# Designing a minibinder against TolB

The target was the translocation protein TolB.

Target sequence: MPTLSAFQQQKKDRDQPTKTAKSAIRKIAKYDLYGYRDFDGNKQTEKGLQLEDTAIKLSGFTRGLALKKNTERRENDWITGECDIYVPSRKLIIDEKCSWDIGTHPFFEDEAEEKAIKAGYDWQMQGYMWLWDCQQAQIDFVLLPTPIDLLTSYDNMQQHIDLVEQIPQKKRITTVTINRDEEKIELIKERVEVAQKYYEELVG

Starting binder sequence: GFSKEEKQKQLNIVKKLASGYLDRIKETDDVDESEEILNQMFGEVKDYMKVLKDNGFDVDEDEYSDLLFDAYQ

Structure prediction before any mutation:
């Protein structure tokens, strides 16, 4: 029901979803009740989709691994998810986050860690580690030249292509490691129950 | 150092060395098998680069890595 990302909040009133989570739950309820869903794609998401295979191959290449896209969806009583990469021999989740351009890419580990936390990717990884029974997940921030069809005359070609192409490919990835945290997983369960109660109140 | 022609010859040799491994990776759906094949490829390329370095050839490892990735994808 609620997506993993609907959890990423707190705390003022633990019996209520956050403002952001309420908004997401209301969109779900509107679709379930009345059949309407907003289109909410953007160019950054489209870049990630178009370049997914390249990003996975590069993430594998830099590790000395031949990584493959995971296509299995898993669920339990609380959450559902489809991780980008599952490496069975290492019991490891790897997630791909394609950077928009050289300006937004976190080249340094501390910047990448901060970005992951602010975006809630650490919570997303807890869900994947729970579903795939892993003790560790890694987030790869990957910088690749942007496909021309995603760019307009307003976009800076140096930031999207020329400067990116000058970087050795193995240096275009910054990796953040996140360890499984059972306390966070228990909090996910609590937040799902809160979200489910709110959803039920909406749909009556 | 070595001439531009000799450098390009050495890059072509590495590319040929890798091509057989890359073809084998494409033929398997097993991630663990692909991992072993890739490790074998990197090991052989690393050994070849050591021979080049021992003979005074200036090896830019980033250039060889980019070449291999371009061939892999």
């Amino acid at each position: 029901m609620p997506t993993l990302s609907a959890f990423q909040q707190q705390k003022k009133d633990r019996d209520q979803p956050t403002k952001t989570a309420k908004s997401a739950i209301r969109k779900i309820a509107k679709y379930d009740l009345y059949g309407y869903r907003d289109f909410d794609g953007n160019k950054q998401t489209e870049k990630g989709l178009q370049l997914e295979d390249t990003a996975i191959k590069l993430s594998g290449f830099t590790r000395g691994l031949a990584l493959k896209k995971n296509t299995e969806r898993r669920e339990n009583d609380w959450i559902t998810g489809e991780c980008d990469i599952y490496v069975p021999s290492r019991k490891l989740i790897i997630d791909e986050k394609c950077s928009w351009d050289i300006g937004t890419h976190p080249f340094f580990e501390d910047e990448a860690e901060e970005k992951a936390i602010k975006a809630g990717y650490d919570w997303q990884m807890q869900g994947y580690m729970w579903l795939w029974d892993c003790q560790q997940a890694q987030i790869d921030f990957v910088l690749l030249p942007t496909p021309i069809d995603l760019l307009t005359s307003y976009d800076n070609m140096q930031q999207h292509i020329d400067l990116v192409e000058q970087i050795p490919q193995k240096k275009r990835i910054t990796t953040v490691t996140i360890n499984r945290d059972e306390e966070k997983i228990e909090l996910i369960k609590e937040r799902v129950e809160v979200a489910q109660k709110y959803y039920e109140e909406l749909v009556g | 150092g070595f001439s531009k022609e000799e450098k390009q010859k050495q890059l072509n040799i590495v590319k040929k060395l890798a091509s057989g491994y890359l073809d084998r990776i494409k033929e398997t759906d097993d991630v663990d098998e692909s991992e072993e094949i890739l490790n074998q490829m990197f090991g052989e390329v690393k050994d070849y680069m050591k021979v080049l370095k021992d003979n005074g050839f200036d090896v830019d490892e980033d250039e060889y890595s980019d070449l291999l990735f371009d061939a892999y994808q």

All structures and outcomes described here were computed predictions, and none was tested experimentally.

## Round 1: Leu68Tyr

Leu68Tyr, in the binder's third helix, was predicted to destabilize the complex severely relative to the starting design. The leucine had rested against target Phe61, whereas the tyrosine variant could not be placed reliably. A larger ring with a polar hydroxyl may have been hard to accommodate there.

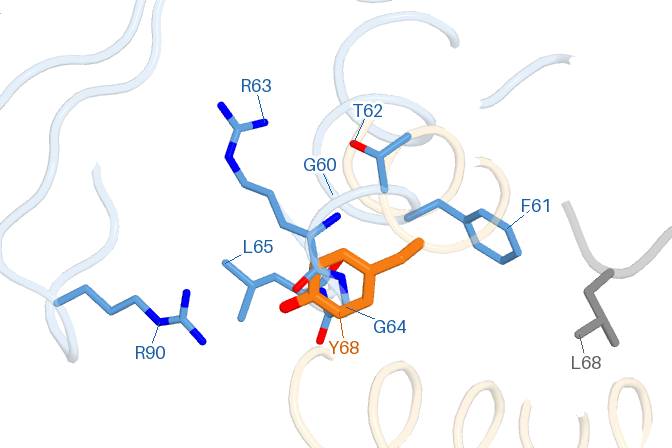
Leu68Tyr laid onto the earlier pose, with the old side chain gray, the new one orange, and target residues including Phe61 and Leu65 blue. Here and below, any dashes link polar atoms that lie close in one sampled model; some don't hold up in repeat predictions, and the text doesn't count them.

## Round 2: Asp62Ile

With Asp62Ile, also in the third helix, predicted affinity decreased sharply. The aspartate had lain against target Pro168 and formed a salt bridge with target Lys171. Isoleucine cannot pair with a charge, which may explain why no convincing binding mode emerged.

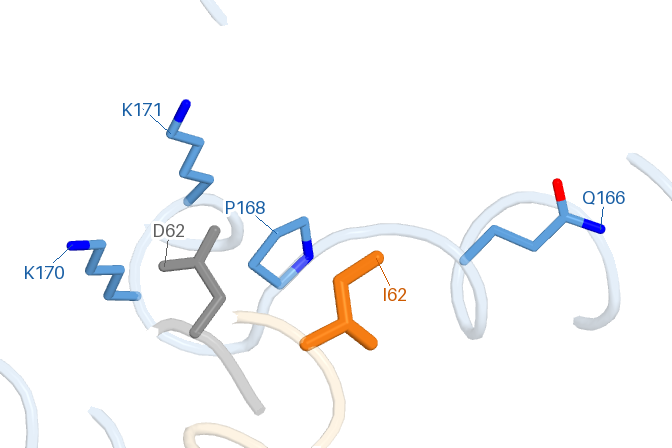
Asp62Ile with target Pro168, Lys170 and Lys171.

## Round 3: Phe42Tyr

Phe42Tyr, in the second helix, came out behind the starting design in the prediction. The phenylalanine had packed against target Phe61, but the tyrosine only grazed target Lys170. The added hydroxyl probably suited this nonpolar contact poorly.

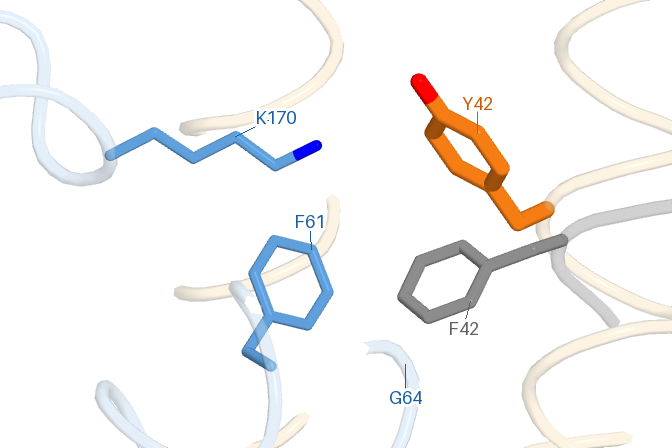
Phe42Tyr with target Phe61, Gly64 and Lys170.

## Round 4: Glu35Gly

Computed binding went up with Glu35Gly in the second helix, and this variant became the current lead. The glutamate had touched target Leu65 and formed a salt bridge with target Arg90, while glycine merely brushed the target loop from Gly64 to Ala66. However, binder Asn39 gained a hydrogen bond to the backbone of target Gly64, and binder Leu38 reached target Phe61. Removing the side chain may have let the helix settle against the loop, outweighing the lost salt bridge.

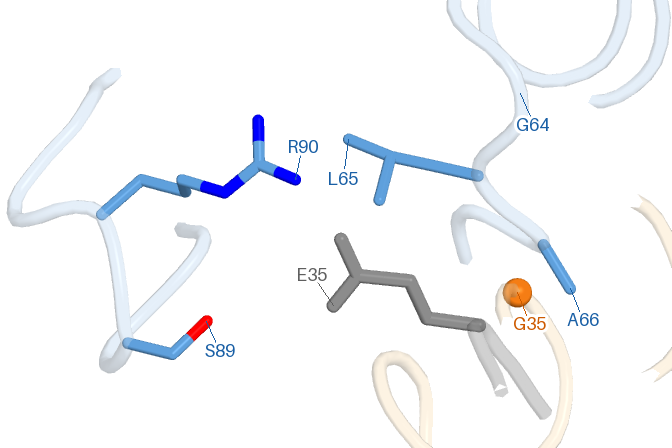
Glu35Gly with target Gly64, Leu65, Ala66 and Arg90.

## Round 5: Val31Phe

Val31Phe, early in the second helix, was expected to reduce affinity relative to the current lead. Valine had contacted target Lys68, and phenylalanine extended this to target Leu67, Val87 and Pro88. The broader contact did not explain the setback, though the ring may have fitted awkwardly.

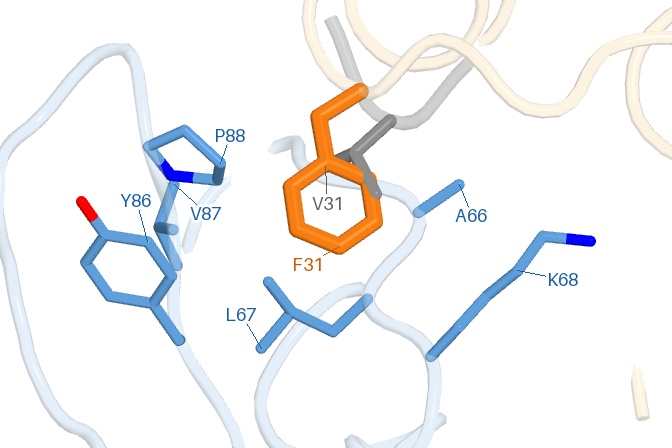
Val31Phe with target Leu67, Lys68, Val87 and Pro88.

## Round 6: Gly20Pro

Gly20Pro, in the first helix, was predicted to stabilize the complex and was carried forward alongside Glu35Gly. Neither residue made lasting contact with the target. Elsewhere, binder Asp32 gained a salt bridge with target Arg90, and binder Leu38 left target Phe61. Proline often disrupts helices, but here it may have restricted the backbone in a way that helped indirectly.

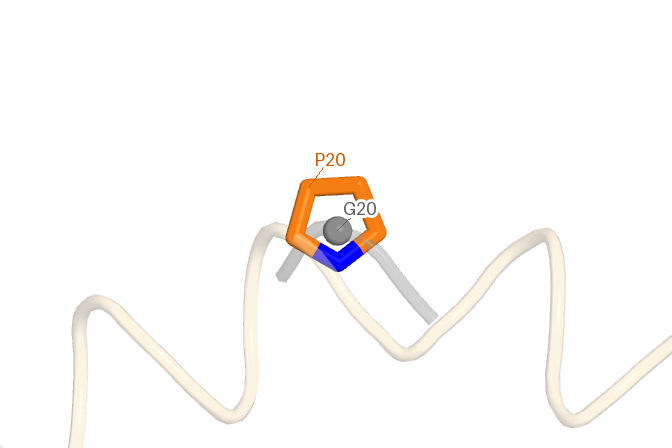
Gly20Pro, with no target residue near enough to be drawn.

## Round 7: Val31Leu

Val31Leu left predicted affinity essentially unchanged and was not adopted. In the current lead, the valine now sat against target Leu65. Leucine met target Leu67 and Val87 instead, and the salt bridge between binder Asp32 and target Arg90 disappeared. The gains and losses may have cancelled.

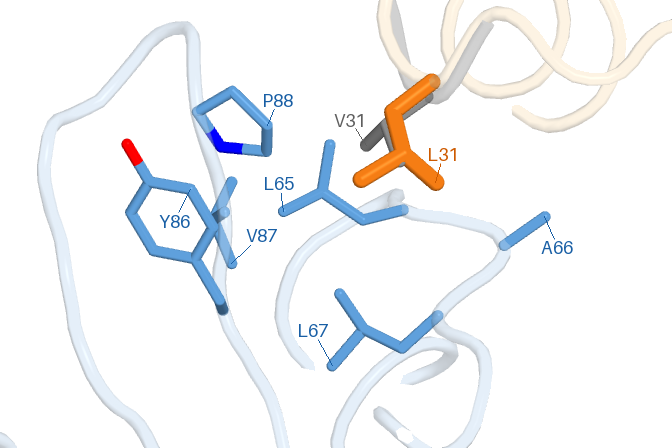
Val31Leu with target Leu65, Leu67 and Val87.

## Round 8: Phe69Asn

Computed binding went down steeply with Phe69Asn in the third helix. The phenylalanine had nestled among target Thr54, Lys57, Leu58, Phe61 and Gln169, and without it the binder found no dependable position. A short, polar amide presumably could not replace the broad nonpolar surface that the ring offered these helical residues.

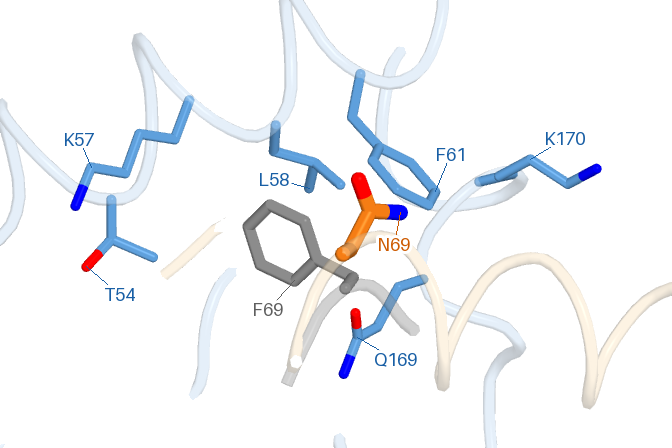
Phe69Asn laid onto the earlier pose, with target Lys57, Leu58, Phe61 and Gln169.

## Round 9: Glu44Val

Glu44Val, in the second helix, came out far behind in the prediction. Neither side chain consistently touched the target, yet the binder shifted. Binder Asp29 lost its salt bridge to target Lys68, and binder Asp32 abandoned target Ser89 and Arg90 to pair with that lysine. New contacts from binder Val31 to target Lys68 and binder Leu38 to target Phe61 did not compensate. Valine favors helices less than glutamate does, so the cause may have lain within the binder's own fold.

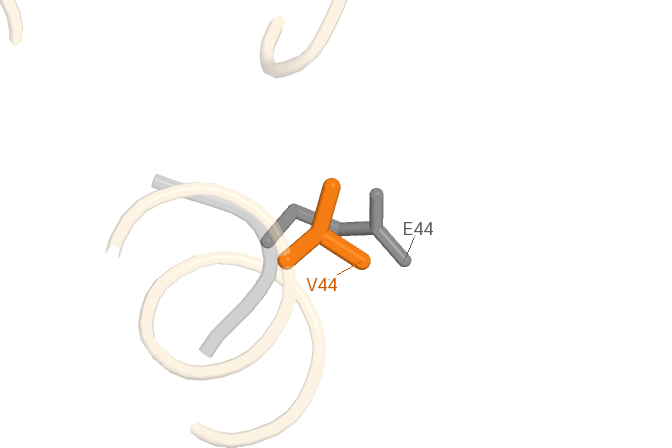
Glu44Val with the old binder laid onto the new pose and no target residue within drawing range.

## Round 10: Leu68Trp

Leu68Trp was expected to reduce affinity greatly. Despite its size, tryptophan only skimmed target Phe61, against which leucine had packed. Binder Asn39 also lost its hydrogen bond to target Gly64, and binder Phe69 lost touch with target Thr54. Together with the tyrosine result, this suggested that the position had little room for a bulky aromatic group.

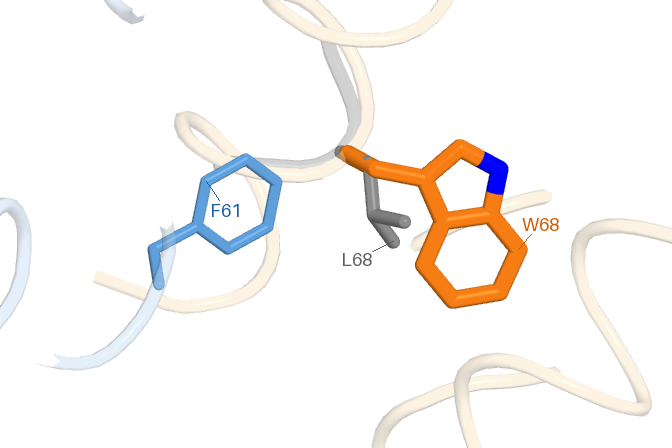
Leu68Trp with target Phe61.

## Round 11: Phe69Leu

Predicted affinity decreased with Phe69Leu. Leucine held on to target Leu58, Phe61 and Gln169 but not Thr54 or Lys57. Binder Gln73 picked up those residues, hydrogen bonding to the threonine's backbone, while binder Asp32 lost its salt bridge to target Arg90. The penalty was milder than with asparagine, suggesting that a smaller hydrophobic group could do part of the ring's job.

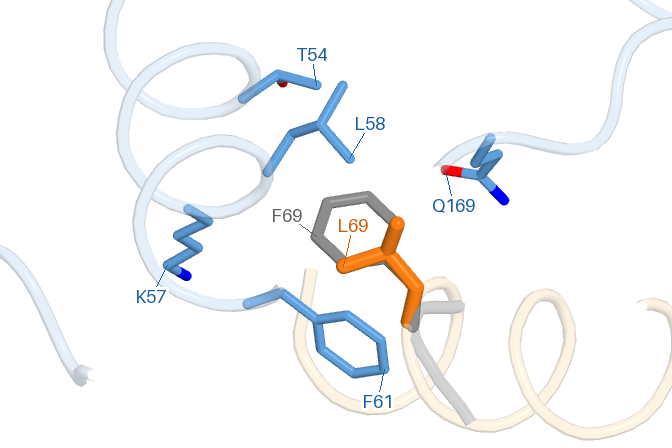
Phe69Leu with target Thr54, Lys57, Leu58, Phe61 and Gln169.

## Round 12: Leu38Phe

Leu38Phe, in the second helix, was expected to enhance affinity and joined Gly20Pro + Glu35Gly in the current lead. Leucine had covered target Gly64 and Leu65, and phenylalanine reached target Ala66 as well. Binder Ser34 now lay against that alanine and hydrogen bonded to its backbone, while binder Phe42 gained contact with target Gly64. The flat ring probably suited this loop of mostly small residues, enough to offset losing the links from binder Asn39 to target Gly64 and binder Phe69 to target Thr54.

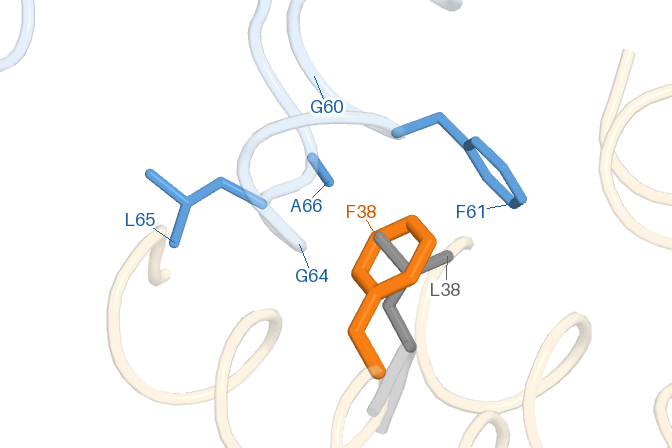
Leu38Phe with target Gly64, Leu65 and Ala66.

## Round 13: Phe69Lys

Phe69Lys was predicted to destabilize the complex strongly. The ring had contacted target Lys57, Leu58, Phe61 and Gln169, whereas the lysine met target Thr62 and Arg63 in a different binding arrangement. A positive charge was probably unwelcome on a largely nonpolar patch beside target Lys57.

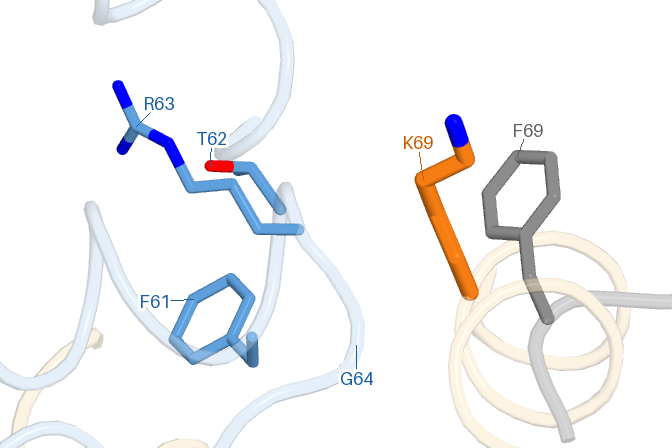
Phe69Lys with the old binder laid onto the new pose, showing target Phe61, Thr62 and Arg63.

## Round 14: Phe38Pro

With Phe38Pro, computed binding went down drastically. The phenylalanine had lain across target Gly64, Leu65 and Ala66, but the proline variant gave no trustworthy placement. Proline removed the ring and may also have kinked the second helix, and the two effects could not be separated.

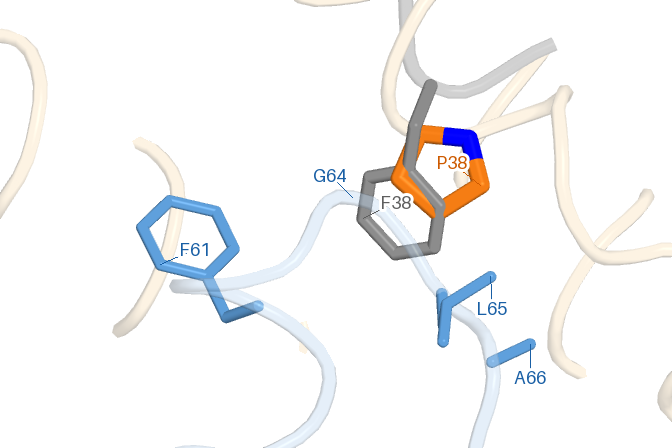
Phe38Pro with target Phe61, Gly64, Leu65 and Ala66.

## Round 15: Ala71Pro

In the prediction, Ala71Pro came out far behind the current lead. The alanine had no persistent target contact, yet replacing it left the binder's position uncertain. Lacking a backbone amide hydrogen, proline likely distorted the third helix, which presented binder Leu68, Phe69 and Tyr72 to the target.

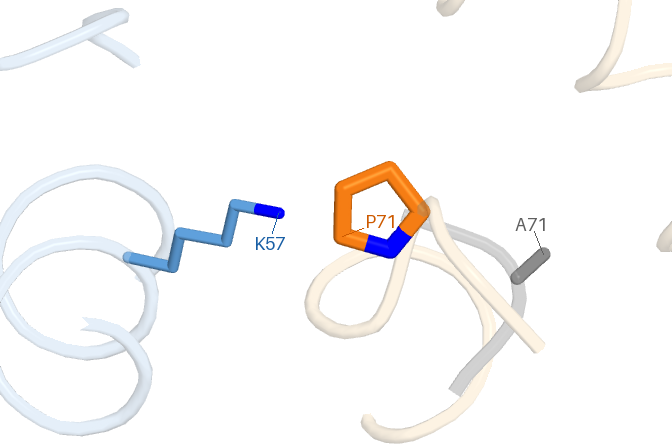
Ala71Pro laid onto the earlier pose, with target Lys57.

## Gly20Pro + Glu35Gly + Leu38Phe

The best design carried Gly20Pro + Glu35Gly + Leu38Phe. It came out far ahead of the starting design in the prediction, with a confidently modelled interface.

Final binder sequence: GFSKEEKQKQLNIVKKLASPYLDRIKETDDVDESGEIFNQMFGEVKDYMKVLKDNGFDVDEDEYSDLLFDAYQ

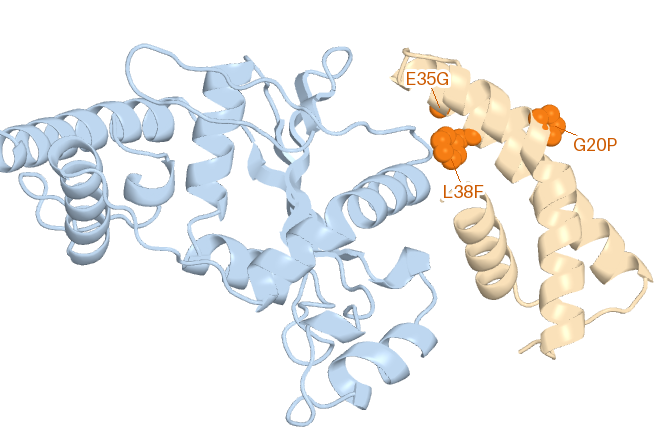
The whole final complex, with the target pale blue, the binder pale orange and the side chains that differ from the start as orange spheres.

The predictions favored a hydrophobic cluster around target Phe61, built from binder Phe42, Leu68, Phe69 and Tyr72. Phenylalanine beat every replacement tried at binder positions 42 and 69, while position 68 preferred leucine to large aromatics. Facing the target loop from Gly64 to Ala66, the binder did best with glycine at 35 and phenylalanine at 38. Enlarging binder Val31 brought no benefit.

Acidic side chains flanked this cluster. On one side, binder Asp62 paired with target Lys171, and binder Asp66 and Asp70 hydrogen bonded to target Gln169. On the other, binder Asp29 engaged target Lys68, and binder Asp32 engaged target Ser89 and Arg90. Of these aspartates, only Asp62 was tested directly.

The predictions argued against adding polar or charged groups to the cluster, making binder position 62 hydrophobic, or putting proline into the contacting helices. Binder positions away from the interface mattered too, with proline favored at 20 and glutamate strongly preferred to valine at 44.